Designing a nanobody against an Achromatium chemoreceptor zinc-binding domain

A tryptophan sits on a helix among glutamates and lysines, a large aromatic ring in charged surroundings. It is the landmark of our site on the target, a chemoreceptor zinc-binding domain-containing protein from an unclassified Achromatium. The sequence used here may be just one domain of that protein, and the binder is a 122-residue nanobody. Every structure and binding effect below is a model's prediction, and none comes from an experiment.

Target sequence: MAVKHAFNASVAKLQHEMWKNKIITFLNGGPVPTEVSHRECQLGKWLYEEGGKEEYGSLPEMRHLEKEHTKFHDVIKQAIAMQQAGNEKEAWNLYESLKPLSKELLAIIDTLSNKLKQNKAS

Starting nanobody: EVQLQASGGGLVQAGGSLRLSCAASGSTSGILRMAWYRQSPGKERELVAKSEINSLIYADSVKGRFTISNDAAKNTVDLQMNSLKPEDTAVYYCNALNRRVDDDTIKIYDVWGQGTQVTVSS

Numbering runs sequentially along each chain, without an antibody numbering scheme. The target's Trp92 lies with Glu88, Lys89, Asn93, Glu96 and Lys99 on a helical surface, which the nanobody meets mainly through its CDR1 and CDR3 loops. CDR2 reaches Glu88 and a second patch, where the target's Leu27 and Asn28 lead from a helix into a loop at Gly29.

Each mutant is made from, and compared with, the template, meaning the best design so far. Mutations are always in the nanobody, and we keep them only if the mutant ranks higher.

Q: Should I108R be considered a gain-of-binding mutation?

A: No, it is predicted to lose a great deal of binding. Ile108 in CDR3 rests against the target's Lys89, Trp92 and Asn93, while the arginine mutant cannot be placed on the target with confidence. A compact hydrocarbon suits an aromatic ring and the stem of a lysine. Arginine is longer and brings a positive charge toward Lys89, so both size and charge may work against it.

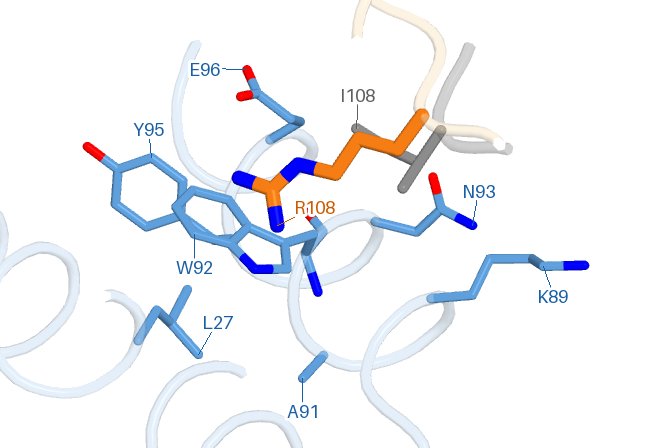
I108R laid onto the template's pose near the target's Lys89, Trp92 and Asn93, with the old side chain gray, the new one orange and target residues blue. These views use one predicted model apiece and draw its polar contacts as dashes; the discussion ignores those that don't recur across predictions.

Q: Does L97R compromise predicted binding relative to the template?

A: Yes, severely. Leu97 in CDR3 lies against the target's Glu88 and Trp92, and with arginine the model finds no dependable pose. A positive charge near Glu88 might sound attractive, but the likelier need here is a nonpolar side chain that fits closely beside the ring.

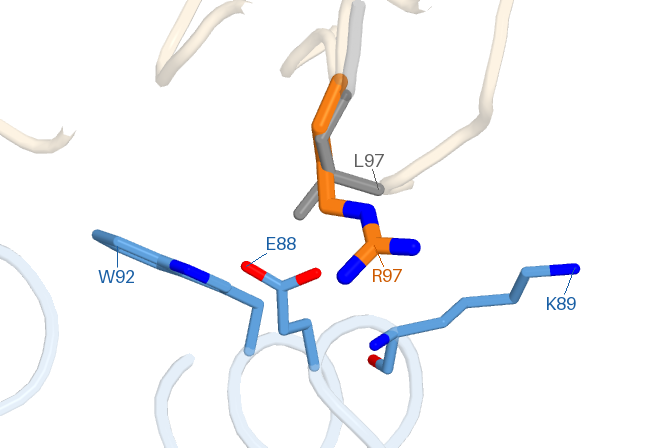
L97R laid onto the template's pose beside the target's Glu88, Lys89 and Trp92.

Q: Any predicted binding penalty from S55Y together with D110S?

A: Yes, a heavy one. Ser55 in CDR2 touches the target's Gly29, and Asp110 in CDR3 forms a salt bridge, a pairing of opposite charges, with the target's Lys89. The double mutant has no reliable placement. Tyrosine may be too bulky against the glycine loop, and serine cannot supply the negative charge, but this mutant cannot separate the two effects.

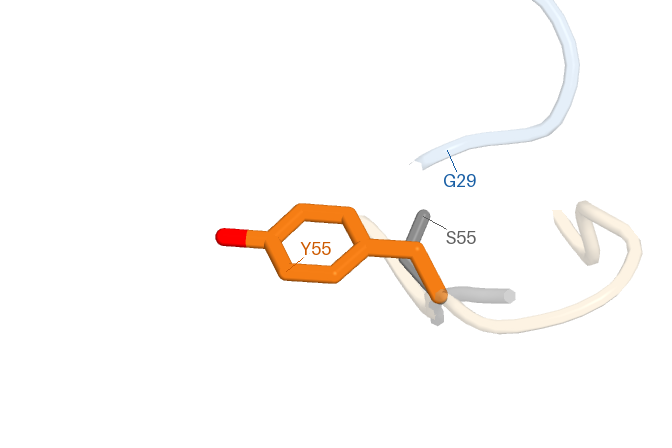
S55Y laid onto the template's pose next to the target's Gly29.

Q: What is the predicted effect of K50R with N54R on binding?

A: Negative, and strongly so. Both positions are in CDR2. Lys50 makes a salt bridge with the target's Glu88, while Asn54 hydrogen-bonds to the backbone of the target's Asn28 and lies against Asn28 and Gly29. With both arginines, the binding arrangement becomes uncertain. K50R keeps the charge but changes its shape, and N54R replaces a short polar group with a long charged one. Either could be responsible.

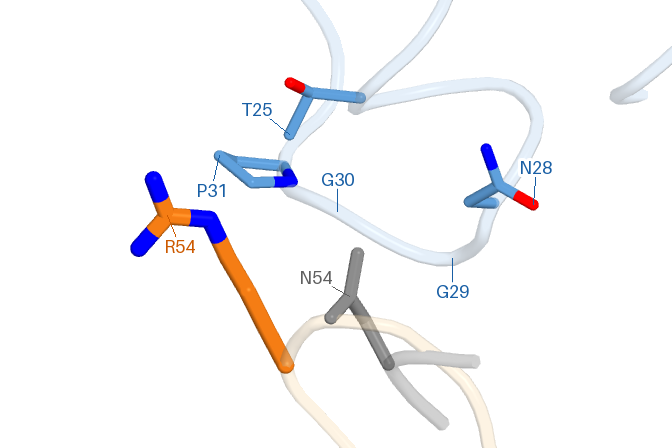
N54R near the target's Asn28, Gly29 and Gly30.

Q: Where does the D110V mutant land relative to the template?

A: Far below it in predicted binding. Valine cannot reproduce the salt bridge from Asp110 to the target's Lys89, and no convincing complex emerges. Since this mutation comes alone, it suggests that the aspartate matters to this template, and that D110S could have contributed to the earlier double mutant's loss.

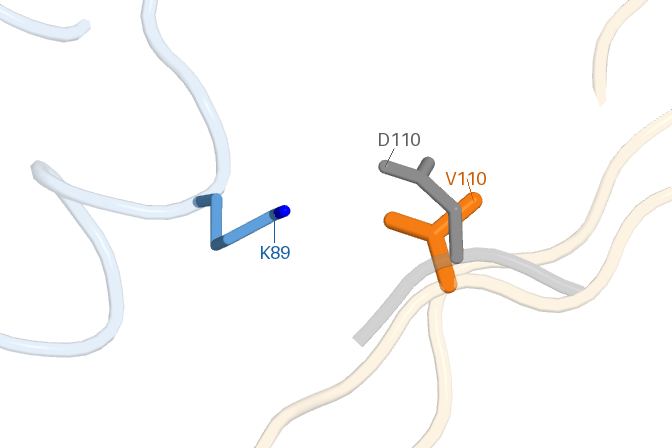
D110V laid onto the template's pose beside the target's Lys89.

Q: Is R99N a gain-of-binding mutation?

A: No, the model predicts a large loss. Arg99 in CDR3 lies along the target's Glu96 and forms a salt bridge with it, though it also comes near the like charge of the target's Lys99. Asparagine would remove attraction and repulsion together, and the mutant's pose is unresolved. The attraction appears to be worth more than the repulsion costs.

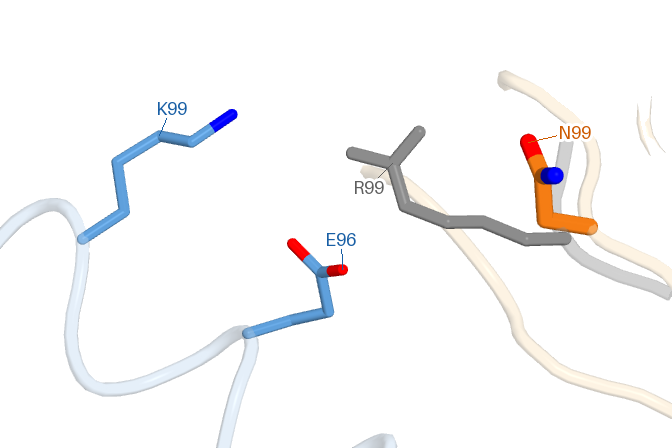
R99N laid onto the template's pose near the target's Glu96 and Lys99.

Q: Is R33D expected to compromise binding relative to the template?

A: Yes, badly. Arg33 in CDR1 pairs with the target's Glu88, whereas the aspartate mutant has no trustworthy pose. Reversing the charge would put an acid near Glu88, which already has the nanobody's Glu52 close by. That crowding of negative charge is a plausible cause.

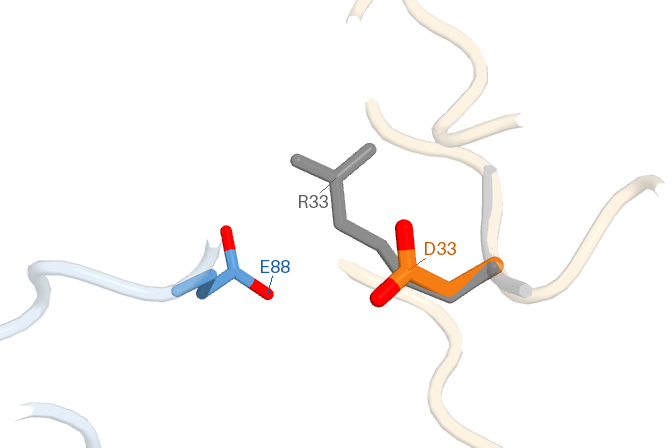
R33D laid onto the template's pose beside the target's Glu88.

Q: Any binding penalty from R99V?

A: Yes, a large predicted penalty. Valine is short and uncharged, so it cannot replace the salt bridge from Arg99 to the target's Glu96, and again the model cannot settle on a complex. A polar and a nonpolar substitute have now both lost, which points to arginine's charge and reach as the useful features.

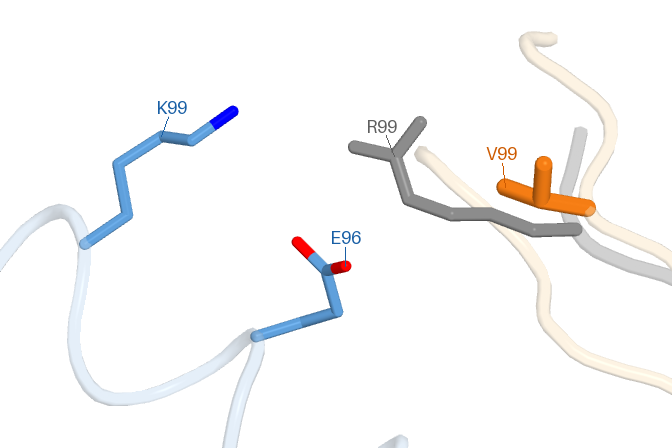
R99V laid onto the template's pose near the target's Glu96 and Lys99.

Q: What is the modelled effect of I53L on binding?

A: Negative. Ile53 in CDR2 rests on the target's Asn28 and shares a backbone-to-backbone hydrogen bond with it. The leucine mutant's placement is doubtful, so its contacts offer no explanation. The two residues are isomers, which suggests that this position responds to shape or to the way the residue sets the loop.

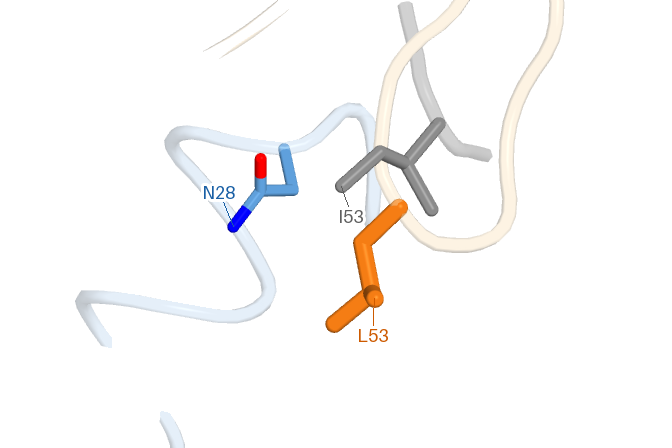
I53L beside the target's Asn28.

Q: Where does the L97I mutant land against the template?

A: Below it, by prediction. The contacts of Leu97 with the target's Glu88 and Trp92 give way to an uncertain pose. Isoleucine is just as large and just as nonpolar, but it branches closer to the backbone. Hydrophobicity alone therefore seems insufficient here.

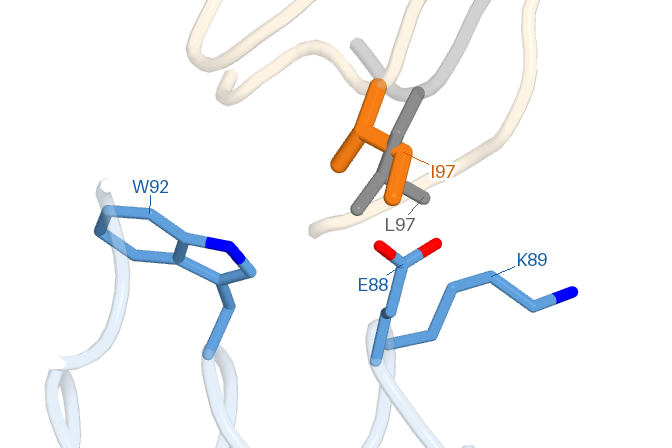
L97I among the target's Glu88, Lys89 and Trp92.

Q: Should I106T be considered a gain-of-binding mutation?

A: No, predicted binding is about the same. Ile106 in CDR3 touches the target's Glu96, and threonine does too. Both branch near the backbone, and this contact seems to accept a smaller, more polar version of that shape. With no gain, the starting design remains the template.

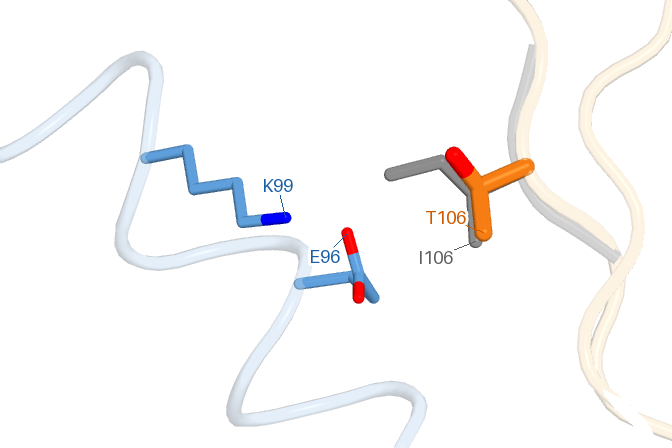
I106T near the target's Glu96 and Lys99.

Q: Does I53P compromise predicted binding relative to the template?

A: No, it is an improvement. Proline keeps the contact Ile53 has with the target's Asn28 but loses the backbone hydrogen bond, so the contacts do not explain the gain. Proline's ring restricts the backbone and may hold CDR2 in a favorable shape, which leucine would not do. I53P joins the template.

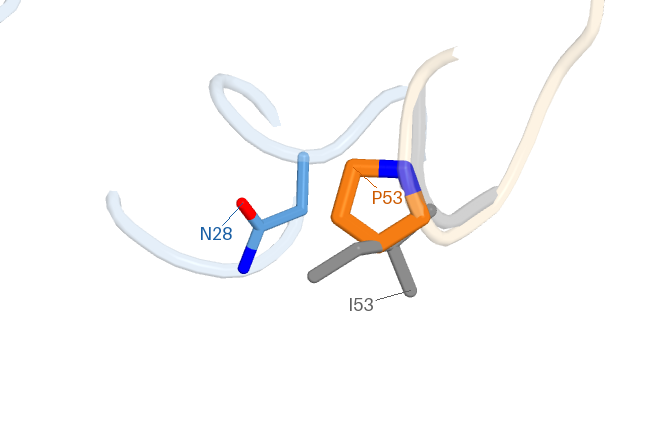
I53P beside the target's Asn28.

Q: Any binding penalty from E52K?

A: None; it brings a predicted bonus. In the current template, Glu52 in CDR2 touches the target's Gly29 and sits close to the like charge of Glu88. Lysine instead forms a salt bridge with Glu88, hydrogen-bonds to the backbone of the target's Leu27 and lies against Asn28. Turning repulsion into attraction, with a side chain that links both patches, probably explains the gain. We carry E52K forward with I53P.

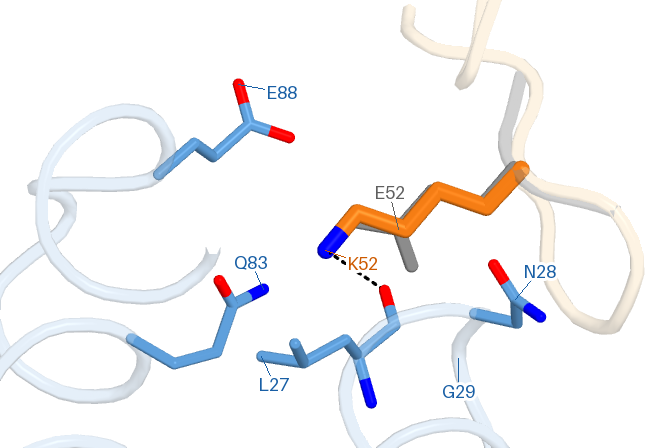
E52K among the target's Leu27, Asn28, Gly29 and Glu88.

Q: What is the predicted effect of R33I with S55A?

A: Positive. Ile33 stays against the target's Glu88 but gives up the salt bridge that Arg33 made, and Ala55 touches the target's Gly29 as serine did. Elsewhere, the nanobody's Leu97 gains contact with the target's Lys89, while Asn54 no longer packs against the target's Asn28.

Neither mutation can take the credit alone. With the nanobody's Lys50 and Lys52 both pairing with Glu88, the arginine's charge may be redundant. Position 33 can evidently do without it in this setting, which fits the idea that R33D suffered from adding an acid. Both mutations enter the template.

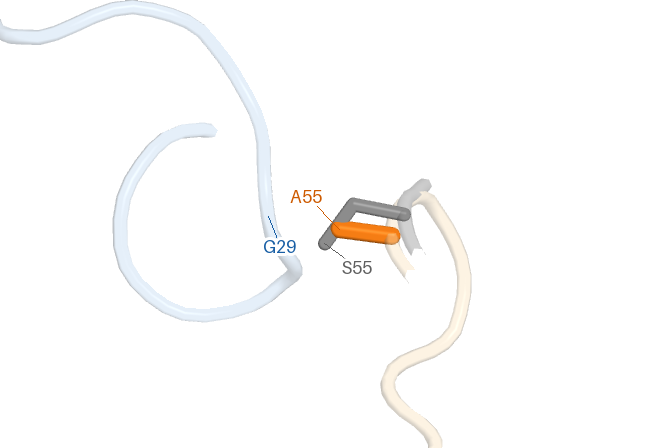
S55A next to the target's Gly29.

Q: Where does the L97V mutant land relative to the template?

A: Far below it in the predictions. Leu97 now fits against the target's Glu88, Lys89 and Trp92, but valine only grazes Lys89 and appears too short to fill the space. Together with the arginine and isoleucine mutants, this argues for leucine's particular length and branching.

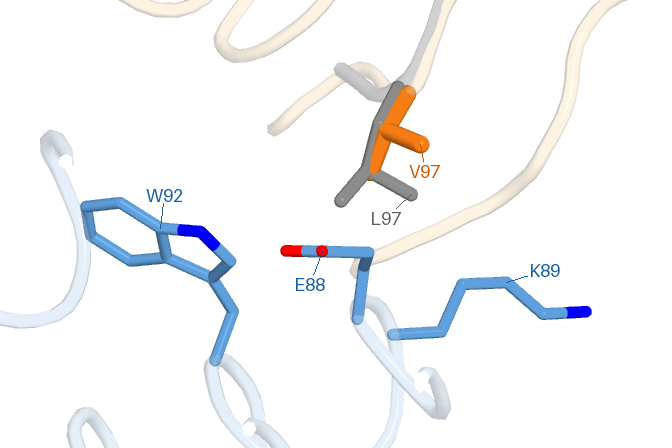
L97V near the target's Glu88, Lys89 and Trp92.

Q: Should I106M count as a gain-of-binding mutation?

A: No, it is expected to lose binding. Ile106 touches only the target's Glu96, while methionine also reaches the target's Lys99 and Pro100. The nanobody makes new contacts elsewhere too: Lys52 with Gly29, Asn54 with Asn28, and a hydrogen bond from the backbone of Ile108 to Asn93. These additions do not account for the loss, though a long, flexible side chain may cost more to hold still than isoleucine or threonine. More contacts need not mean a better design.

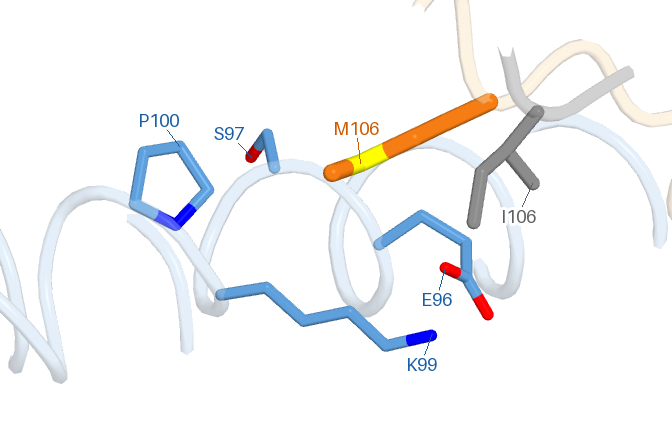
I106M near the target's Glu96, Lys99 and Pro100.

Q: Does K52L with I106T compromise predicted binding relative to the template?

A: Yes, it does. Leu52 still lies against the target's Asn28 but loses both the salt bridge to Glu88 and the hydrogen bond to the Leu27 backbone. Thr106 keeps the contact with the target's Glu96. Because I106T alone was neutral on an earlier template, K52L is the likelier cause. We keep neither mutation.

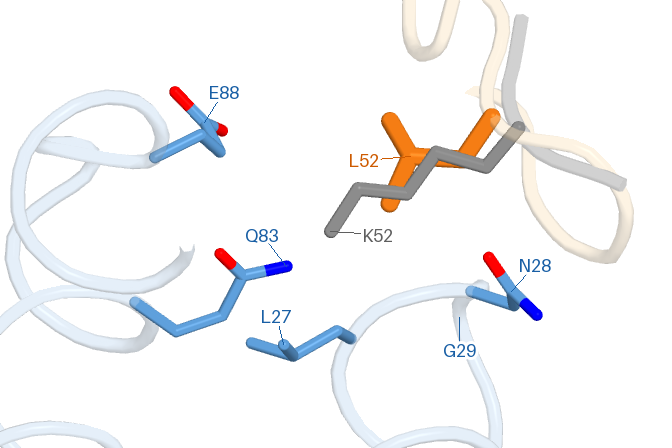
K52L among the target's Leu27, Asn28, Gly29 and Glu88.

The best design carries R33I, E52K, I53P and S55A. Its predicted binding is far better than that of the start, although the modelled interface is only moderately confident.

Final nanobody: EVQLQASGGGLVQAGGSLRLSCAASGSTSGILIMAWYRQSPGKERELVAKSKPNALIYADSVKGRFTISNDAAKNTVDLQMNSLKPEDTAVYYCNALNRRVDDDTIKIYDVWGQGTQVTVSS

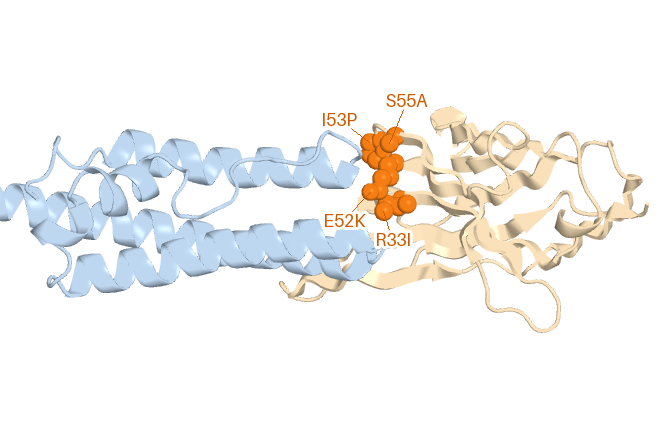
The final complex, with the target pale blue, the nanobody pale orange and the side chains that differ from the start as orange spheres.

What does this target want from a binder? Around its Trp92 and Lys89, the predictions favor closely fitted nonpolar side chains: leucine at nanobody position 97 and isoleucine at 108, with the unchanged Leu32 also against the ring. For the target's acids they favor positive partners, namely lysines at 50 and 52 for Glu88 and arginine at 99 for Glu96. Along the target's Asn28 and Gly29, the favored design presents Pro53, a hydrogen-bonding Asn54 and a small Ala55. That alanine is supported only in combination with Ile33. Position 106 accepts isoleucine or threonine, and Asp110 is worth keeping, even though its early salt bridge to Lys89 is not among the final contacts.

The predictions argue against acids near the target's Glu88, arginine in the nonpolar contacts beside Trp92, shortening or rebranching the nanobody's Leu97, methionine at 106, and removing the positive charge at 52 or 99.